# Mutational analysis of a nanobody designed against ribonuclease HI

The starting design was a 123-residue nanobody that sat against Staphylococcaceae ribonuclease HI using both its framework and its CDR loops.

Target sequence: MALIYIDAAARQNPVYAAGAAVINDEGTRHEFKFDLGALDNHEAEWAVLDKAVDEVIALNITSVIIHTDSKIISDSFDRYFVKNKKFQPYFNSVRRKSAGFDLFLVSHTPRNRNKSADHLAKEALYKYTKK

Starting design: QVQLQESGGGLVQAGGSLRLTCALSERNIDTYNSGWFRQPPGKEREFVASLGPRRERAHYTDSVKGRFTISRDNAENTLYLQMNSLKTEDTAVYYCAALILFYVDDPPRPNYWGQGTQVTVSS

The two are predicted to dock like this:
Amino acid sequence: MALIYIDAAARQNPVYAAGAAVINDEGTRHEFKFDLGALDNHEAEWAVLDKAVDEVIALNITSVIIHTDSKIISDSFDRYFVKNKKFQPYFNSVRRKSAGFDLFLVSHTPRNRNKSADHLAKEALYKYTKK
Amino acid sequence: QVQLQESGGGLVQAGGSLRLTCALSERNIDTYNSGWFRQPPGKEREFVASLGPRRERAHYTDSVKGRFTISRDNAENTLYLQMNSLKTEDTAVYYCAALILFYVDDPPRPNYWGQGTQVTVSS
């Protein structure tokens, strides 16, 4: 069973976002940074989740708990429903990918317990917006 | 429409054992990823153990590995959590869950949760 921590970082003027995932797989740590482009903070949190699931699949991990500080995202997976059409493509993409898992949980984690992913997301934002 | 009912909680001394039972209202428990979660005092609900729909895999949070055993009786439509070598840190409300790991159903089904049973471990 792997523990995944995700976070996004976004800025205004211009709008830009980056994300990160920290994957702890039975003592092995993987770190990923994502260039998300011109997404706002809310859409960026969904995009990070979708990209993190791709990396989990590429690592042949089939049992996961994904930690996010987005209560909206964790509630959406508890209900298996997303009302907002802007987020439905991300939810549907992740849901389809989750069908191959033995365990797939999306859990809320307070920001102060998600600091590694937060730091990496901010590093990624700086990297992808540096000229 | 799944209804879940936990039992077997109570007060126990550290080092003791308890067995939690979860009765499911639907006969197809083996079509769910089933699990136990707990909410310690003042904390968010956290994962304890799960048993997949393939029945070959159980998963445990690190703090309970080797002490807790999840199992299922399909004939009784019942999920169990055997808790041995209990510690004061195991004090929590324990919830049974039926977790949908699925293909897209139309409409999608939610996860289902029990009402919870209190486990208190005294030193």

Framework residues F37 and F47 covered a hydrophobic strand surface around target L105. CDR1 and CDR2 engaged target D102, while CDR3 lay along target D78, R79 and Y80. Numbering is sequential along each chain. All complexes were modeled, and the binding outcomes drawn from them are predictions, not measurements.

## Variant 1

Changing Y to G at position 103 and P to R at position 110 was predicted to improve binding. Position 103 still only grazed target A99, and R110 kept the contact with target R79 despite their like charges. A new salt bridge from binder R55 to target D102 may have contributed. This became the working design.

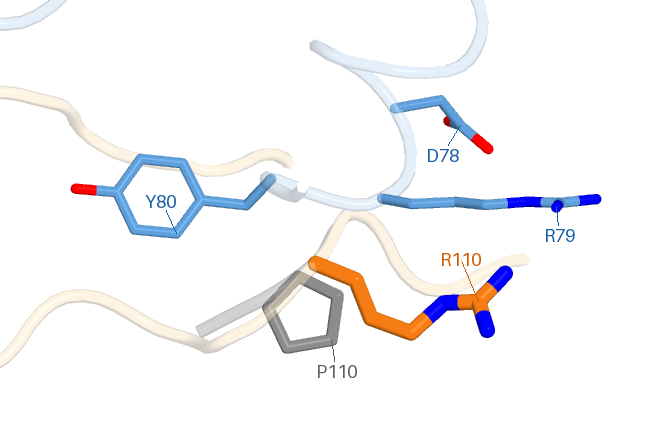
P to R at position 110 near target D78, R79 and Y80, with the old side chain gray, the new one orange and target residues blue. Here and below, any dashes link polar atoms that lie close in one sampled model; the discussion ignores those that don't recur across predictions.

## Variant 2

With R to T at position 109 and R to Y at position 110, predicted affinity decreased sharply. R109 had skimmed target R79 and Y80, and R110 had rested against R79. The variant could not be placed reliably, leaving the cause unclear.

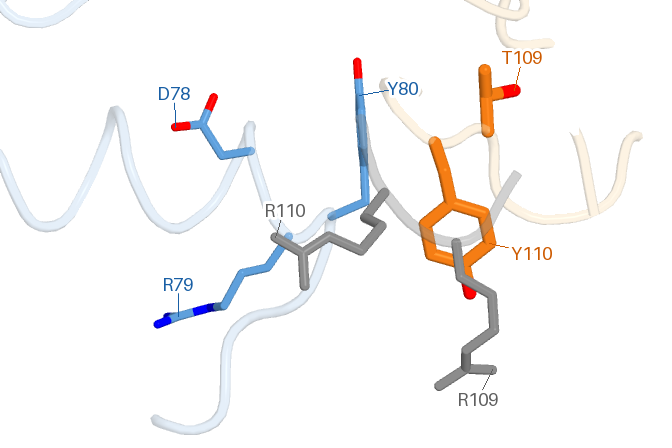
R to T at position 109 and R to Y at position 110, near target R79 and Y80.

## Variant 3

Mutating R to I at position 54 and F to P at position 102 was predicted to be beneficial. Position 54 had no stable contact before or after. P102 gave up target Y80 and R95, kept S98 and F104, and reached F101, while the binder's G103 backbone gained a hydrogen bond to target S98. Proline may have stiffened the loop in a favorable shape. Both mutations were carried forward.

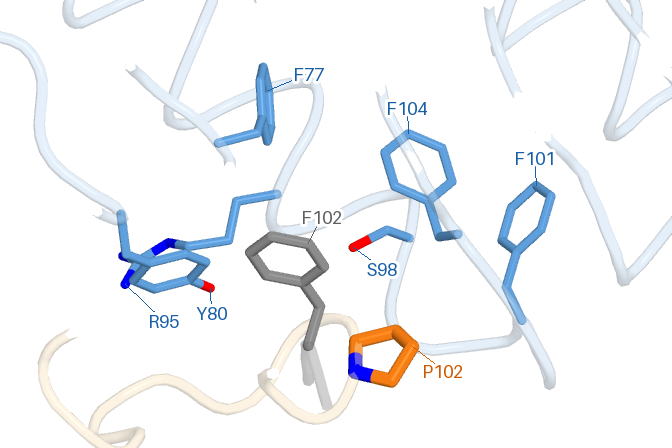
F to P at position 102, near target S98, F101 and F104.

## Variant 4

The combination of P to N at position 102 and N to H at position 111 greatly underperformed in silico. N111 had hydrogen-bonded to target D78 through both backbone and side chain, whereas the larger histidine made neither bond. N102 traded target F101 for Y80, and binder G103 lost its bond to target S98. Either mutation could have been responsible.

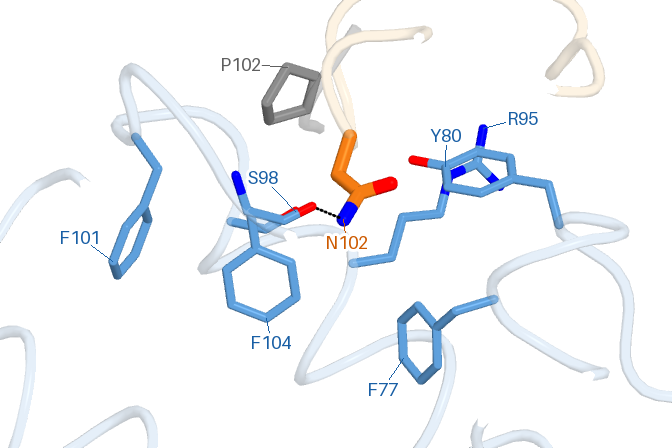
P to N at position 102, near target Y80, S98 and F101.

## Variant 5

Changing H to V at position 59 and P to I at position 107 was predicted to impair binding severely. H59 had contacted target M1 and L103 and hydrogen-bonded to S63; the short, nonpolar valine reached only M1. Framework contacts with target H108 and L105 also diminished. Position 107 stayed off the interface, making the lost histidine the likelier cause.

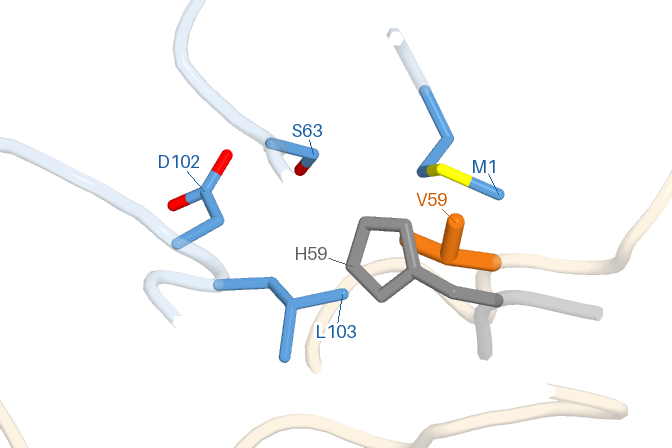
H to V at position 59, near target M1, S63 and L103.

## Variant 6

Together, V to M at position 104 and N to V at position 111 were predicted to be strongly deleterious. The V104 backbone had bonded to target Y80, and N111 to target D78. No reliable complex emerged, possibly because valine cannot supply asparagine's side-chain hydrogen bond.

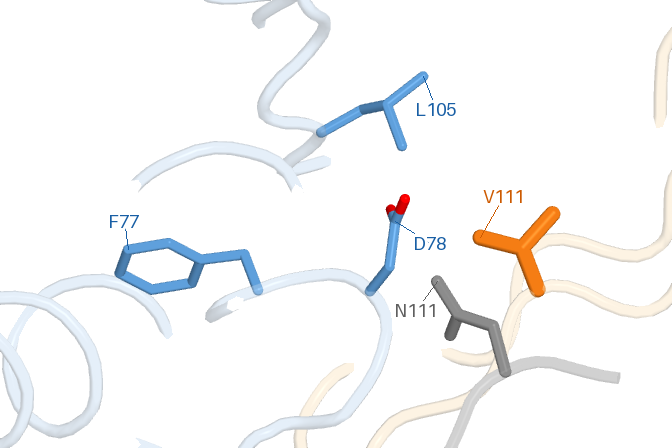
N to V at position 111, near target F77, D78 and L105.

## Variant 7

After mutation of L to Y at position 99 and I to S at position 100, predicted affinity decreased greatly. Tyrosine met target L105 more fully, but the small serine nearly lost target Y80. Binder P108 settled against target Y80 and R95, while binder P102 and G103 released target F104 and S98, respectively, suggesting an unfavorable CDR3 rearrangement.

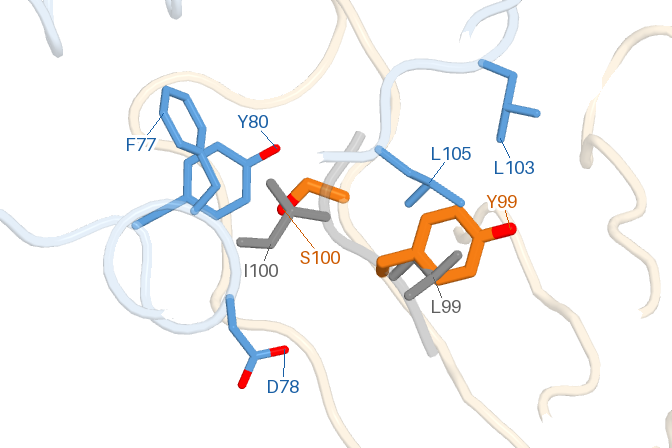
L to Y at position 99 and I to S at position 100, near target Y80 and L105.

## Variant 8

Introducing I to T at position 100 and P to K at position 107 was predicted to be neutral. Threonine, branched like isoleucine, preserved packing against target Y80, and position 107 still made no lasting contact. The working design was unchanged.

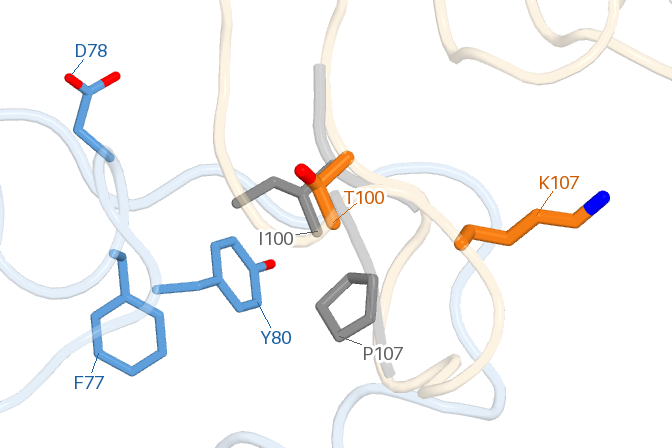
I to T at position 100 and P to K at position 107, with target F77, D78 and Y80.

## Variant 9

The variant with N to Q at position 33 and S to K at position 50 underperformed markedly in silico. K50 contacted target L103 and took over N33's hydrogen bond to the target D102 backbone. However, binder R57 lost its salt bridge to D102, and binder H59 its bond to target S63. The longer side chains may have crowded this region.

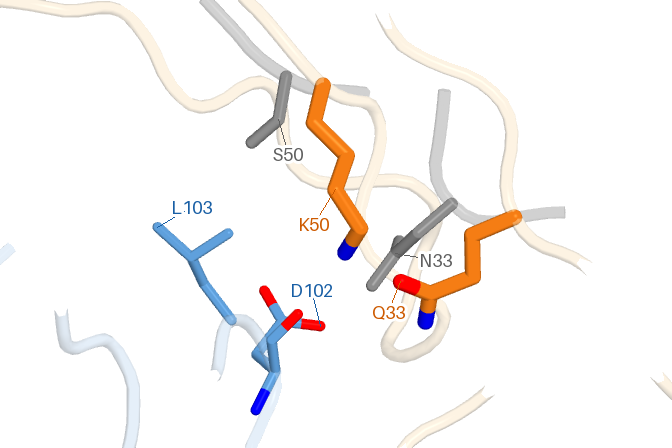
N to Q at position 33 and S to K at position 50, near target D102 and L103.

## Variant 10

Mutating I to Y at position 100 and N to L at position 111 was predicted to impair binding greatly. The original residues had engaged target Y80 and D78, respectively, and the variant had no dependable pose. Leucine resembles asparagine in size but lacks its amide, again suggesting a polar requirement at position 111.

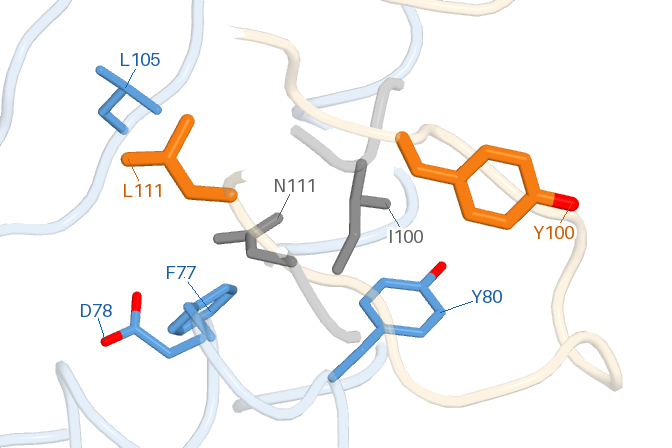
I to Y at position 100 and N to L at position 111, near target D78 and Y80.

## Variant 11

With P to M at position 107 and R to E at position 110, predicted affinity decreased. M107 stayed clear of the target. E110 removed the like-charge pairing with target R79 and kept the packing, but formed no salt bridge. Loss of the bond from binder G103 to target S98 may have outweighed any electrostatic relief.

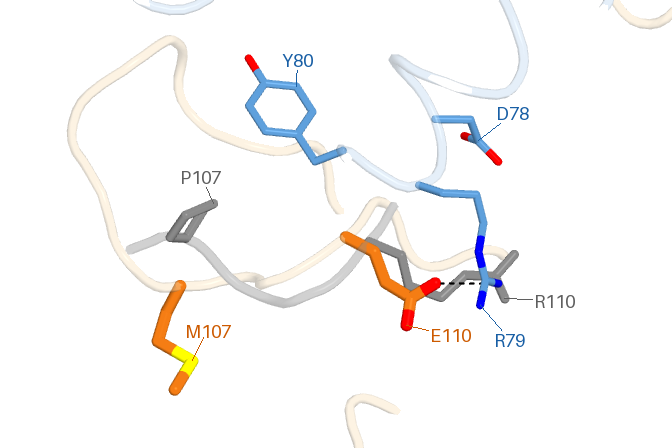
P to M at position 107 and R to E at position 110, with target D78, R79 and Y80.

## Variant 12

Pairing S to P at position 50 with G to L at position 103 was predicted to be highly deleterious. Faint contacts with target L103 and A99, respectively, became closer packing. Yet the pose shifted, breaking the links from binder R57 and H59 to target D102 and S63, perhaps to accommodate the added bulk.

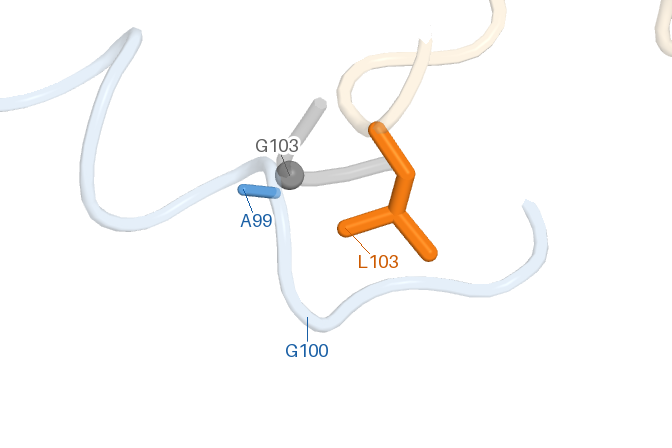
G to L at position 103 near target A99 and G100, with the old binder laid onto the new pose.

## Variant 13

Changing R to Y at position 57 and N to Y at position 111 sharply decreased predicted affinity. The replaced residues had bonded to the acidic target residues D102 and D78, for which bulky, neutral rings were probably poor partners. The resulting pose was too uncertain to assign contacts.

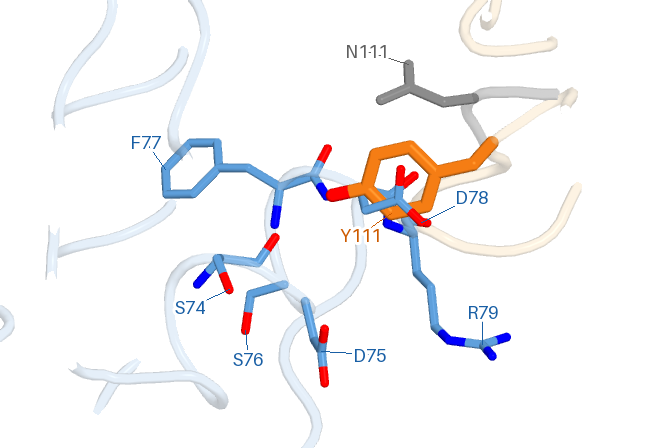
N to Y at position 111 near target F77 and D78, with the variant laid onto the earlier pose.

## Variant 14

A variant carrying R to S at position 57 and R to N at position 110 strongly underperformed in silico. S57 lost the salt bridge to target D102, and N110 only brushed target D78 and R79, suggesting that both were too short. Binder G103 also lost its bond to target S98.

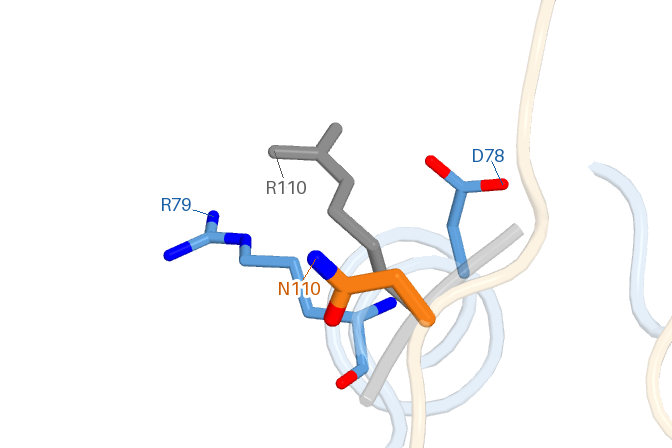
R to N at position 110, near target D78 and R79.

## Variant 15

Mutation of G to P at position 103 and V to I at position 104 was predicted to impair binding. P103 contacted target A99, but the two positions lost their backbone hydrogen bonds to target S98 and Y80. This turn may depend on glycine's flexibility or its backbone NH, both of which proline lacks.

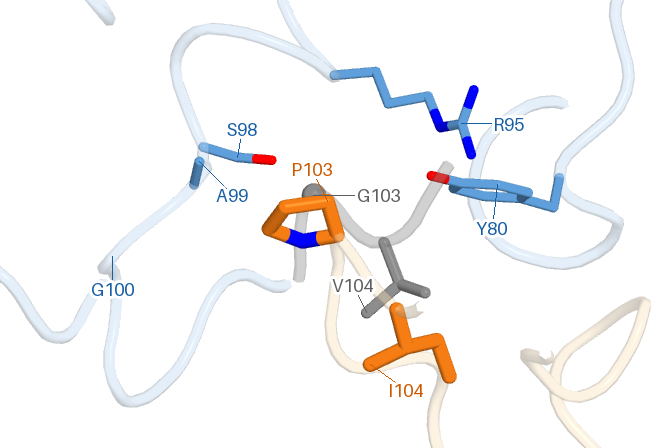
G to P at position 103 and V to I at position 104, near target Y80, S98 and A99.

## Variant 16

The combination of E to G at position 56 and I to P at position 100 outperformed the working design in silico. Neither residue at 56 engaged the target steadily, and P100 lay against target Y80 as isoleucine had. The contacts did not explain the gain, though proline may have preorganized CDR3. Both mutations were retained.

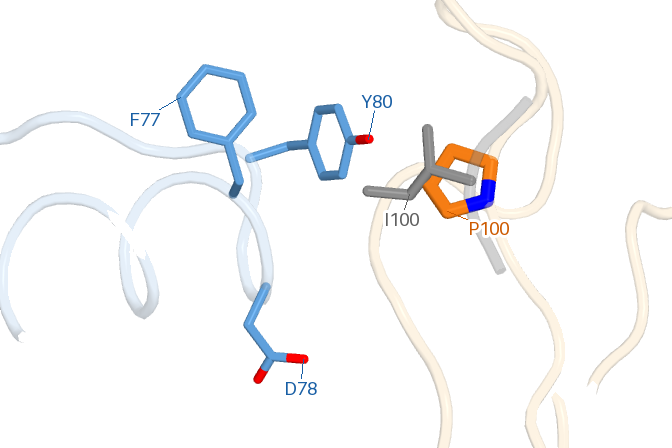
I to P at position 100, near target F77, D78 and Y80.

## Variant 17

Changing L to D at position 99 and D to N at position 105 was predicted to be severely deleterious, and no trustworthy pose was obtained. L99 had lightly touched target L105, and binder D105 had formed a salt bridge with target R95. Adding charge near a hydrophobic surface and neutralizing the bridge could each have been costly.

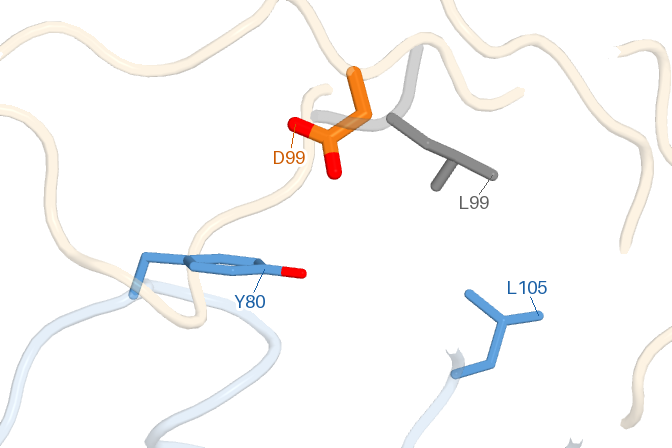
L to D at position 99 near target Y80 and L105, with the variant laid onto the earlier pose.

## Variant 18

With S to N at position 50 and P to S at position 102, predicted affinity decreased. N50 packed more closely against target L103, and S102 hydrogen-bonded to target Y80 and S98. These gains apparently did not offset the lost contact with target F101 and the broken bond from binder G103 to target S98.

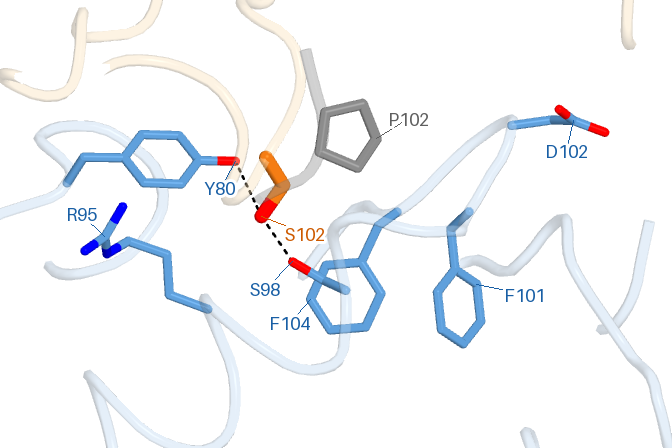
P to S at position 102, near target Y80, S98 and F101.

## Final design and target preferences

Variant 16, which also carried the mutations of variants 1 and 3, was best overall. It was predicted to bind far better than the starting design, with a confidently modeled interface.

Final design: QVQLQESGGGLVQAGGSLRLTCALSERNIDTYNSGWFRQPPGKEREFVASLGPIRGRAHYTDSVKGRFTISRDNAENTLYLQMNSLKTEDTAVYYCAALPLPGVDDPPRRNYWGQGTQVTVSS

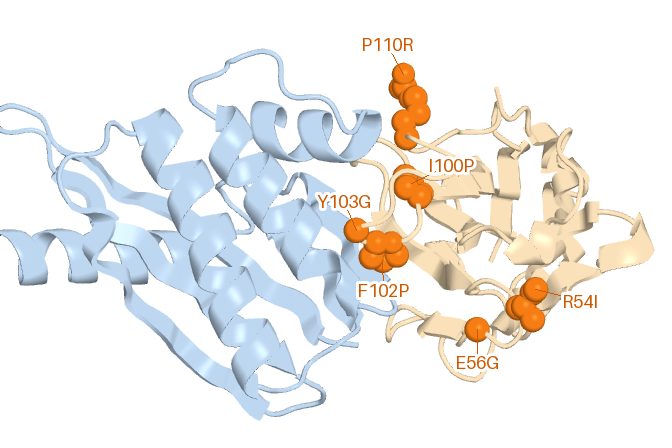
The final complex, with the target pale blue, the binder pale orange and side chains that differ from the start as orange spheres.

The predictions favored a binder with N111 hydrogen-bonded to target D78, H59 bonded to target S63, and R57 and D105 paired with the opposite charges of target D102 and R95. Every variant replacing one of these fared far worse, although each carried a second mutation. The binder's aromatic F37 and F47 covered the hydrophobic strands, while its E44, K65 and W113 added polar contacts; none of these was varied.

In CDR3, the models preferred proline at 100 against target Y80, proline at 102 against target F101 and F104, glycine at 103 for the backbone bond to target S98, and arginine at 110 along target R79. They argued against enlarging binder positions 50 and 103, placing charge at 99, or gaining local packing at the expense of established hydrogen bonds and salt bridges.